# Side-chain changes in a minibinder against a LytTR-type domain

The surface covered by this 94-residue minibinder lay mostly on the strands and loops of its target, an HTH LytTR-type domain-containing protein from Eubacteriales. It combined exposed hydrophobic side chains with a group of glutamates and several lysines. All structures, and the effect of every change, came from computational prediction rather than measurement.

Target sequence: MKVKISYIEPEKTERAELYVVRGHQSLETLVQVIEKESYKEKVLYVTDKDEKYQISCTHIFFIESIGEKILVHTEKKVFQCKKRLYELEKELPEYFSRISKSVILNLRQVEYYRPQLNGIMKANLYNREEVYISRKYLREIRSKIGG

Starting binder: MKYNFGPGIVYLGDIPYSYSGEPLSETRVSFAVHLNDDFSATVYFDLDENDEIDQARVDIRRADGTRADEDEVRLYMNSAFRAARRAFLAAKAQ

Structure prediction before any mutation:
């Protein structure tokens, strides 16, 4: 794809126009990358005990809600976050997806998926953790991993 | 099955979950997990020939013994599965 850059005055609203053939592969993903600005490094502000940290979203495996707490799982540590899952869904990069009422998963951290007999799907993560995708969320997840 | 499945306590983050496990056969084990004052879970694992978890199922109940509804299951199923898996892995490590 060819890119042309034109500069506008600072007071005007930036926009992107895409000239693509019908059925261009991964167009919806490309649009989301532009709209959510996923090419920018995204960070999440978290806590551990009384200490505050800024972590890259790429280092997060999954985020879960347990007993009024929001736990952010990374390779070495589990942090807490003050934001609720519904707020995080709006802020996190496009490669995160809600997989149950209590879990948001970083799809880029999944090594493989395994269907379960009861209609749930298990996701095996690179940190050897396992999380489960409930039936309600399966349609969205299947479109993202099958597409 | 030769593993000791508790009772015991496992942690998700710093949140404790008490449990007790029961072998049901050579390839199947159950874990009763206390989620909170209002909910408990029974997690069933089917094991493969290497004693690795092949399939998992959960039954979540309210304190009065009735089955949790679909929203309640979606809220607690990952905590139940993850706590039970930690308990299972802890038993294997001994």
């Amino acid at each position: 794809m060819k890119v042309k850059i034109s500069y506008i005055e600072p007071e005007k609203t930036e926009r992107a126009e895409l000239y693509v053939v019908r059925g261009h592969q991964s167009l919806e993903t490309l649009v989301q990358v532009i709209e959510k600005e996923s090419y920018k490094e995204k960070v999440l502000y978290v806590t551990d005990k009384d200490e505050k940290y800024q972590i890259s979203c790429t280092h997060i495996f999954f985020i879960e809600s347990i007993g009024e707490k929001i736990l952010v799982h990374t390779e070495k540590k589990v942090f807490q976050c003050k934001k609720r899952l519904y707020e995080l869904e709006k802020e996190l990069p496009e490669y995160f997806s809600r997989i149950s009422k209590s879990v948001i998963l970083n799809l880029r951290q999944v090594e493989y998926y395994r269907p379960q007999l009861n209609g749930i799907m298990k996701a095996n993560l690179y940190n050897r953790e396992e999380v489960y995708i409930s039936r309600k969320y399966l349609r969205e997840i299947r479109s993202k991993i099958g597409g | 099955m030769k593993y000791n499945f508790g009772p015991g306590i496992v942690y998700l983050g710093d949140i404790p979950y008490s449990y007790s496990g029961e072998p049901l056969s050579e390839t199947r084990v159950s874990f009763a997990v206390h989620l909170n004052d209002d909910f408990s879970a029974t997690v069933y694992f089917d094991l493969d020939e290497n004693d690795e978890i092949d399939q998992a199922r959960v039954d979540i109940r309210r304190a009065d013994g009735t089955r949790a509804d679909e929203d309640e299951v979606r809220l607690y199923m990952n905590s139940a599965f993850r706590a039970a898996r930690r308990a299972f892995l802890a038993a294997k490590a001994q």

Each step made a change to the running best, initially the starting binder.

## Step 1: R82A

R82, in the binder's helix, lay against target F62 and formed salt bridges with E64 and E129. For R82A, the predicted binding verdict was strongly unfavorable. The variant could not be placed reliably on the target, probably because alanine has neither the reach nor the charge to engage these glutamates.

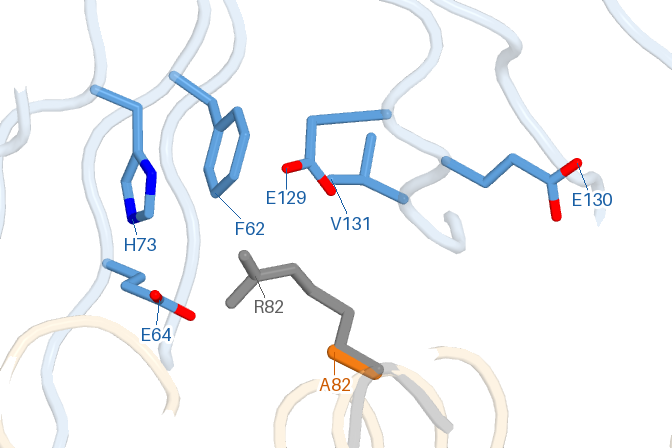
R82A laid onto the earlier design's pose near target F62, E64 and E129, with the old side chain gray, the new one orange and target residues blue. Each close-up shows one of several predicted models, with close polar atoms joined by dashes; some don't hold up in repeat predictions, and the text doesn't count them.

## Step 2: R57E

Binder R57, in the fifth strand, only grazed target N118. When R57E was examined, modelled binding was greatly enhanced, and the change was carried forward. The glutamate also only grazed N118, so direct contacts did not explain the gain. A longer-range electrostatic effect was one possibility.

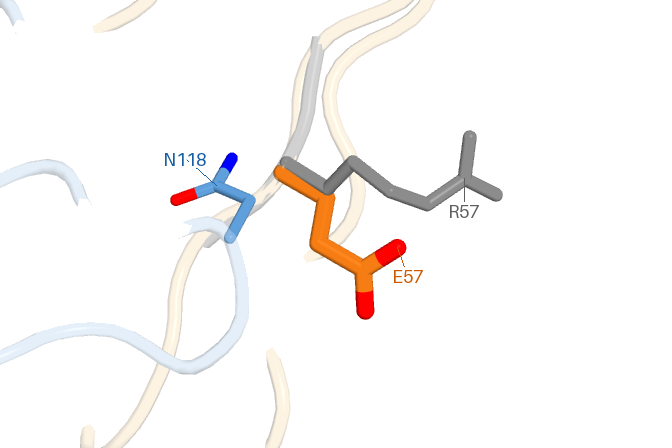
R57E beside target N118.

## Step 3: R85G

From the binder's helix, R85 hydrogen-bonded to the backbone of target R128 and lay along E130 in a salt bridge. R85G gave a much looser predicted binder than the running best. Glycine made no lasting target contact, and binder R74 lost its contact with target Y137. The missing arginine interactions were the likely cause, perhaps compounded by glycine's tendency to destabilize helices.

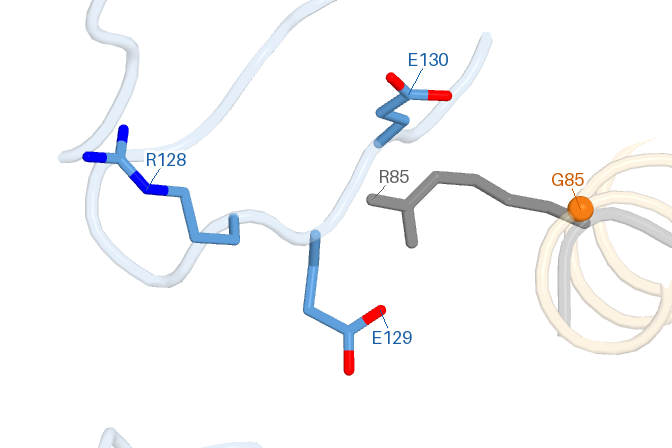
R85G with target R128, E129 and E130.

## Step 4: M77F

The binder's helical M77 rested against target Y132 and S134. Under M77F, computed affinity fell sharply. The ring kept these neighbors and added S100, I120 and I133. However, binder D54 lost a salt bridge to target R114, and binder R74 lost its backbone hydrogen bond to K101 and its contact with Y137. A rigid ring may have shifted the binder where flexible methionine had fitted.

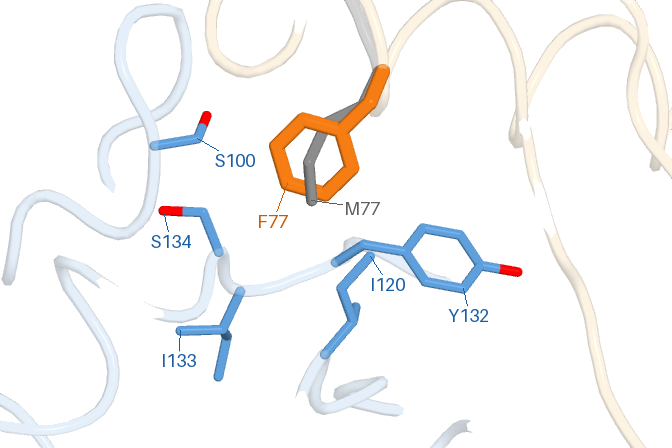
M77F among target S100, I120, Y132, I133 and S134.

## Step 5: R82N

R82N put a short, neutral amide in place of the binder arginine that spanned target F62, E64 and E129. The computed verdict on binding was heavily unfavorable. No dependable bound arrangement emerged, suggesting that polarity alone could not stand in for a long, positively charged side chain.

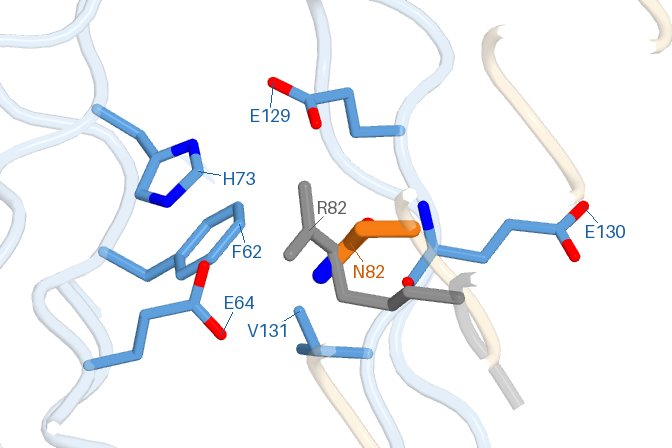
R82N near target F62, E64 and E129.

## Step 6: Y17F

Y17, in the binder's second strand, made marginal contact with target I66. On examination, Y17F enhanced predicted binding, and it joined R57E in the running best. The phenylalanine settled against I66, which binder L12 and I15 also touched. Removing the hydroxyl probably suited the ring to this nonpolar patch.

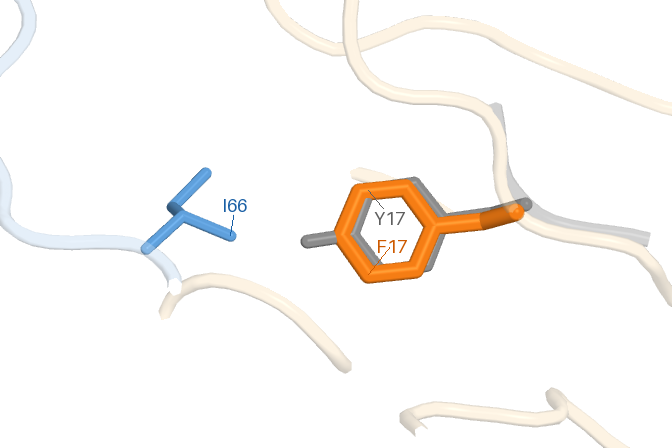
Y17F beside target I66.

## Step 7: A56H

Binder A56, in the fifth strand, touched target Y132 and hydrogen-bonded through its backbone to Q116. With A56H, the binder was expected to hold far more loosely than the running best. Histidine lay against Y132 and hydrogen-bonded to it, while binder D14, N78 and F81 gained contacts with target Q80, V131 and E130, respectively. Yet the backbone bond to Q116 disappeared, and binder Q55 let go of Q116 and L117. Displacement of the strand plausibly outweighed the gains.

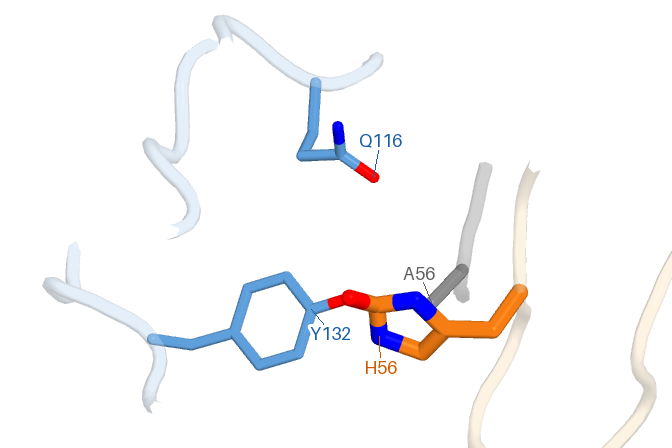
A56H with target Q116 and Y132.

## Step 8: R82A

In the binder now carrying R57E+Y17F, R82 still met target F62, E64 and E129. Under R82A, predicted affinity dropped steeply. Alanine had no persistent partner on the target. Binder R85 gained a salt bridge to E129, but this apparently could not replace the interactions of R82.

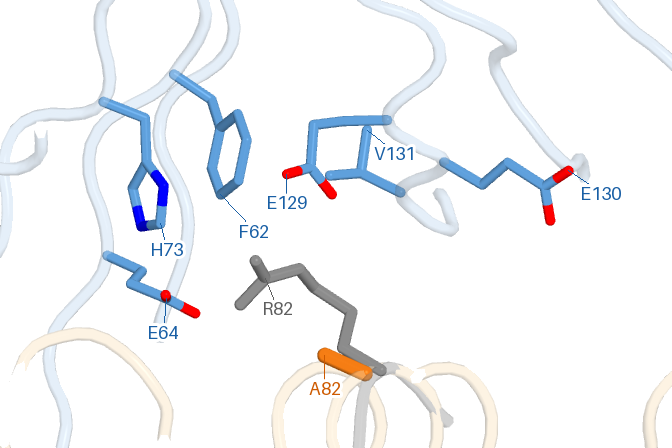
R82A near target F62, E64 and E129.

## Step 9: N78Y

N78, in the binder's helix, nestled against target V103 and Y132, hydrogen-bonding to S100 and to the Y132 backbone. For N78Y, the modelled binding verdict was very unfavorable. The variant's position on the target was left uncertain. Tyrosine was probably too large for the site and unable to reproduce the amide's hydrogen bonds.

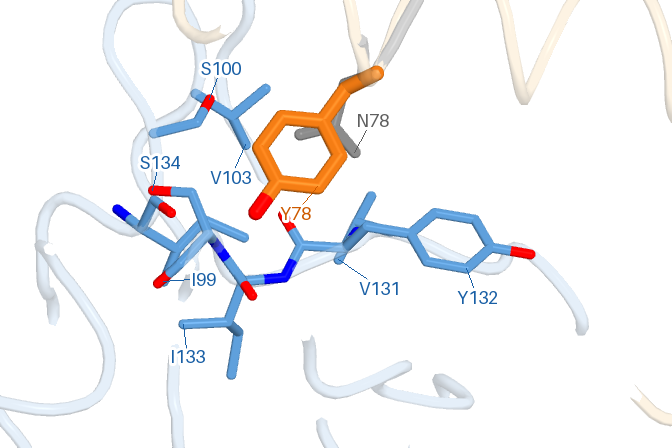
N78Y laid onto the earlier design's pose near target S100, V103 and Y132.

## Step 10: R85W

Here R85W was examined, replacing the binder arginine that engaged target E130 and the R128 backbone. Predicted binding was greatly diminished, and no reliable placement was obtained. Taken with the glycine result, this suggested that the position depended on arginine's charge and hydrogen bonding, for which bulk was no substitute.

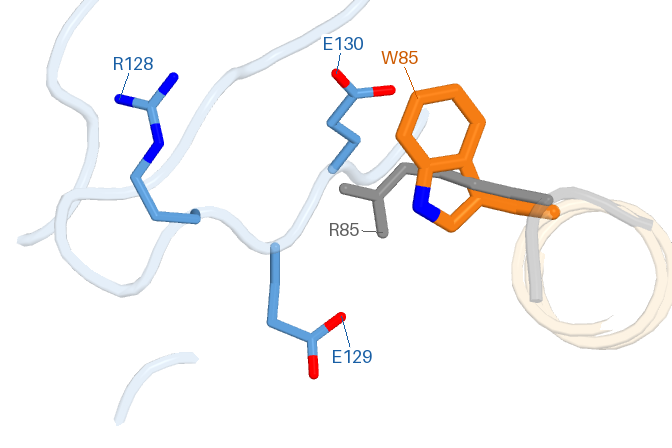
R85W with target R128, E129 and E130.

## Step 11: V58P

V58, in the binder's fifth strand, had no consistent contact with the target. V58P yielded a looser predicted binder than the running best. Proline made no steady contact either, but binder Q55 lost its hold on target Q116 and L117. Binder E52 gained salt bridges to R114 and K122, and binder A56 came against N118. Proline restricts the backbone and lacks an amide hydrogen, so it may have distorted the strand.

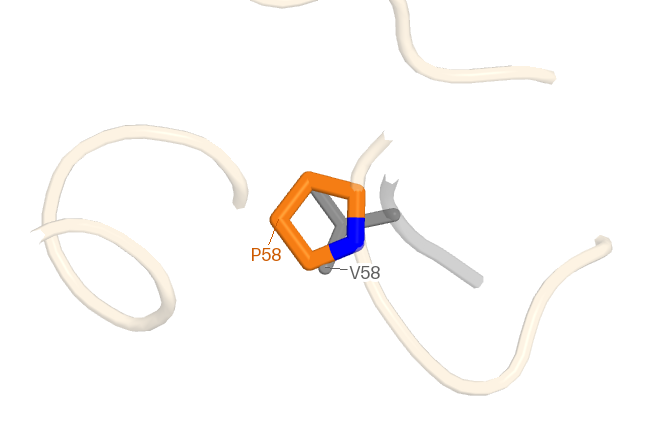
V58P, with no target residue close enough to be drawn.

## Step 12: R74D

The binder's helical R74 shared a backbone hydrogen bond with target K101 and touched S134, Y137 and the similarly charged K136. Under R74D, computed affinity went up, and the change was kept. Aspartate contacted S100, K101 and Y137, and hydrogen-bonded to S134 and the K101 backbone. Relief of repulsion from K136 and the new bond to S134 were both plausible contributors.

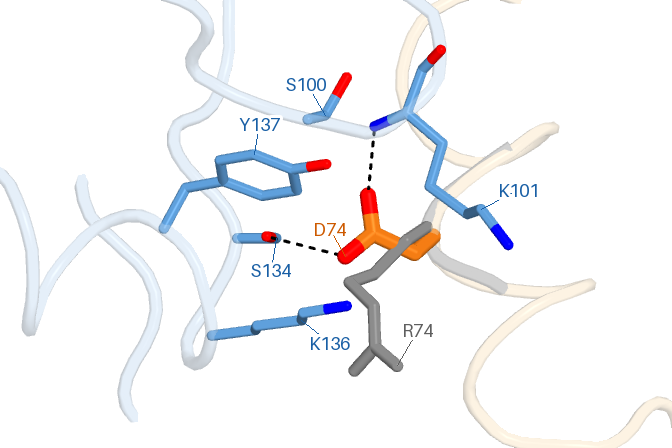
R74D among target S100, K101, S134, K136 and Y137.

## Step 13: A56Y

Binder A56 now made backbone hydrogen bonds to target Q116 and N118 while touching Y132. The predicted binding verdict on A56Y was neutral, and alanine stayed. Tyrosine preserved these interactions, reached K122 and hydrogen-bonded to E130, although binder Q55 lost contact with Q116. Size alone therefore seemed unlikely to explain the histidine result; keeping the strand attached may have mattered more.

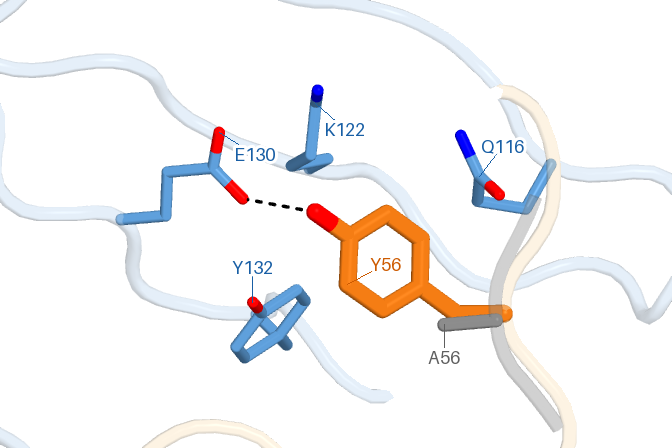
A56Y with target Q116, K122, E130 and Y132.

## Step 14: L75H

L75, in the binder's helix, leaned on target K101 and made a backbone hydrogen bond to S102. When L75H was examined, modelled binding was essentially unaffected, and the change was not retained. Histidine kept the same interactions, and binder D71 gained a salt bridge to K101. The position seemed not to depend on leucine's hydrophobicity.

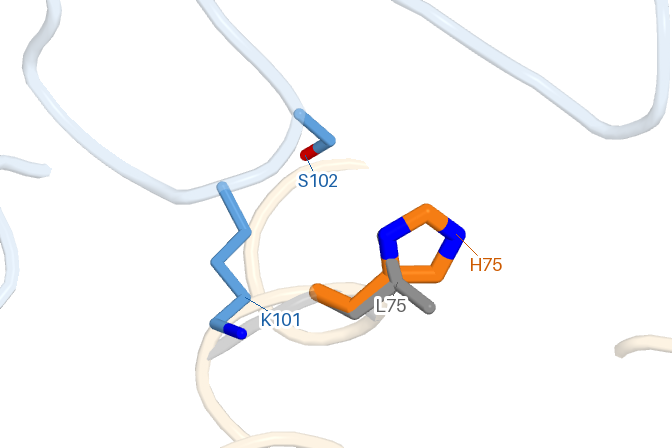
L75H beside target K101 and S102.

## Step 15: Q55E

Q55, in the binder's fifth strand, lay across target Q116 and L117 and hydrogen-bonded to the L117 backbone. Q55E gave a binder predicted to be about as tight as the running best, which remained in place. The similarly shaped glutamate reproduced these contacts, suggesting that a negative charge mattered little here.

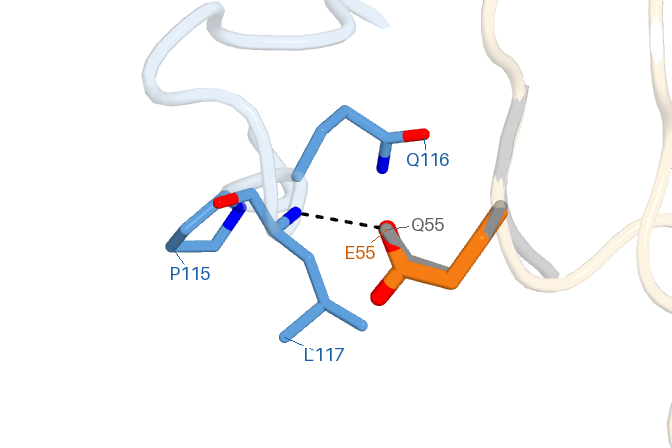
Q55E with target P115, Q116 and L117.

## Step 16: Q55V

Q55V substituted a short, branched side chain for the same binder glutamine beside target Q116 and L117. Expected affinity held about steady, and glutamine was retained. Valine touched only L117. Binder A56 lost its bond to target N118 and binder F81 its contact with I120, while binder E57 met L117 and binder D71 paired with K101. These gains and losses may have balanced.

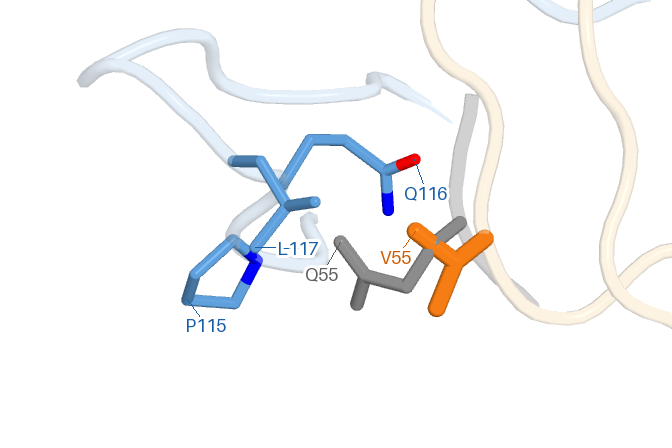
Q55V with target P115, Q116 and L117.

## The design carrying R57E+Y17F+R74D

The best design overall carried R57E+Y17F+R74D. It was predicted to bind far better than the starting binder, and its interface was modelled with confidence.

Final binder: MKYNFGPGIVYLGDIPFSYSGEPLSETRVSFAVHLNDDFSATVYFDLDENDEIDQAEVDIRRADGTRADEDEVDLYMNSAFRAARRAFLAAKAQ

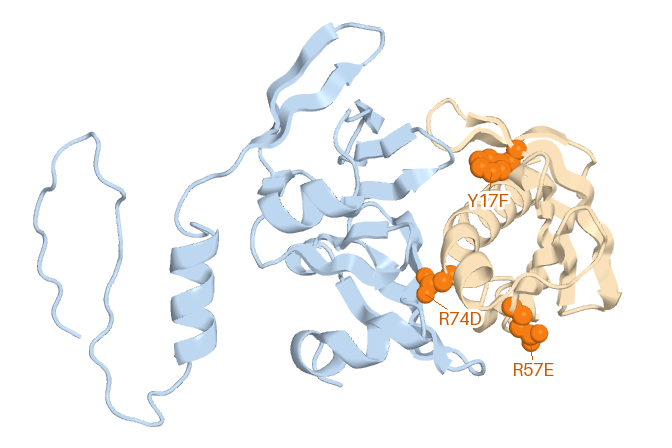
The whole final complex, with the target pale blue, the binder pale orange and the side chains that differ from the start as orange spheres.

## What the predictions favored

The predictions favored a binder helix with arginines at 82 and 85 facing target E64, E129 and E130, a compact amide at 78 bonding to S100 and the Y132 backbone, and flexible methionine at 77. Every replacement tried at these positions carried a large predicted cost. Binder F81, against target I120 and Y132, and binder R86, paired with E129, also belonged to the interface but were not varied.

Elsewhere on the binder, aspartate was preferred to arginine at 74, near the target's lysines, and phenylalanine to tyrosine at 17, against target I66. Glutamate was strongly preferred to arginine at 57, for reasons the contacts left open. Positions 55 and 75 tolerated the substitutions tried, and 56 accepted tyrosine but not histidine.

The changes to avoid were removal of the arginine at 82 or 85, aromatic rings at 77 or 78, and those that drew the fifth strand away from target Q116 and L117, as histidine at 56 and proline at 58 appeared to do. Added contacts alone did not ensure tighter predicted binding.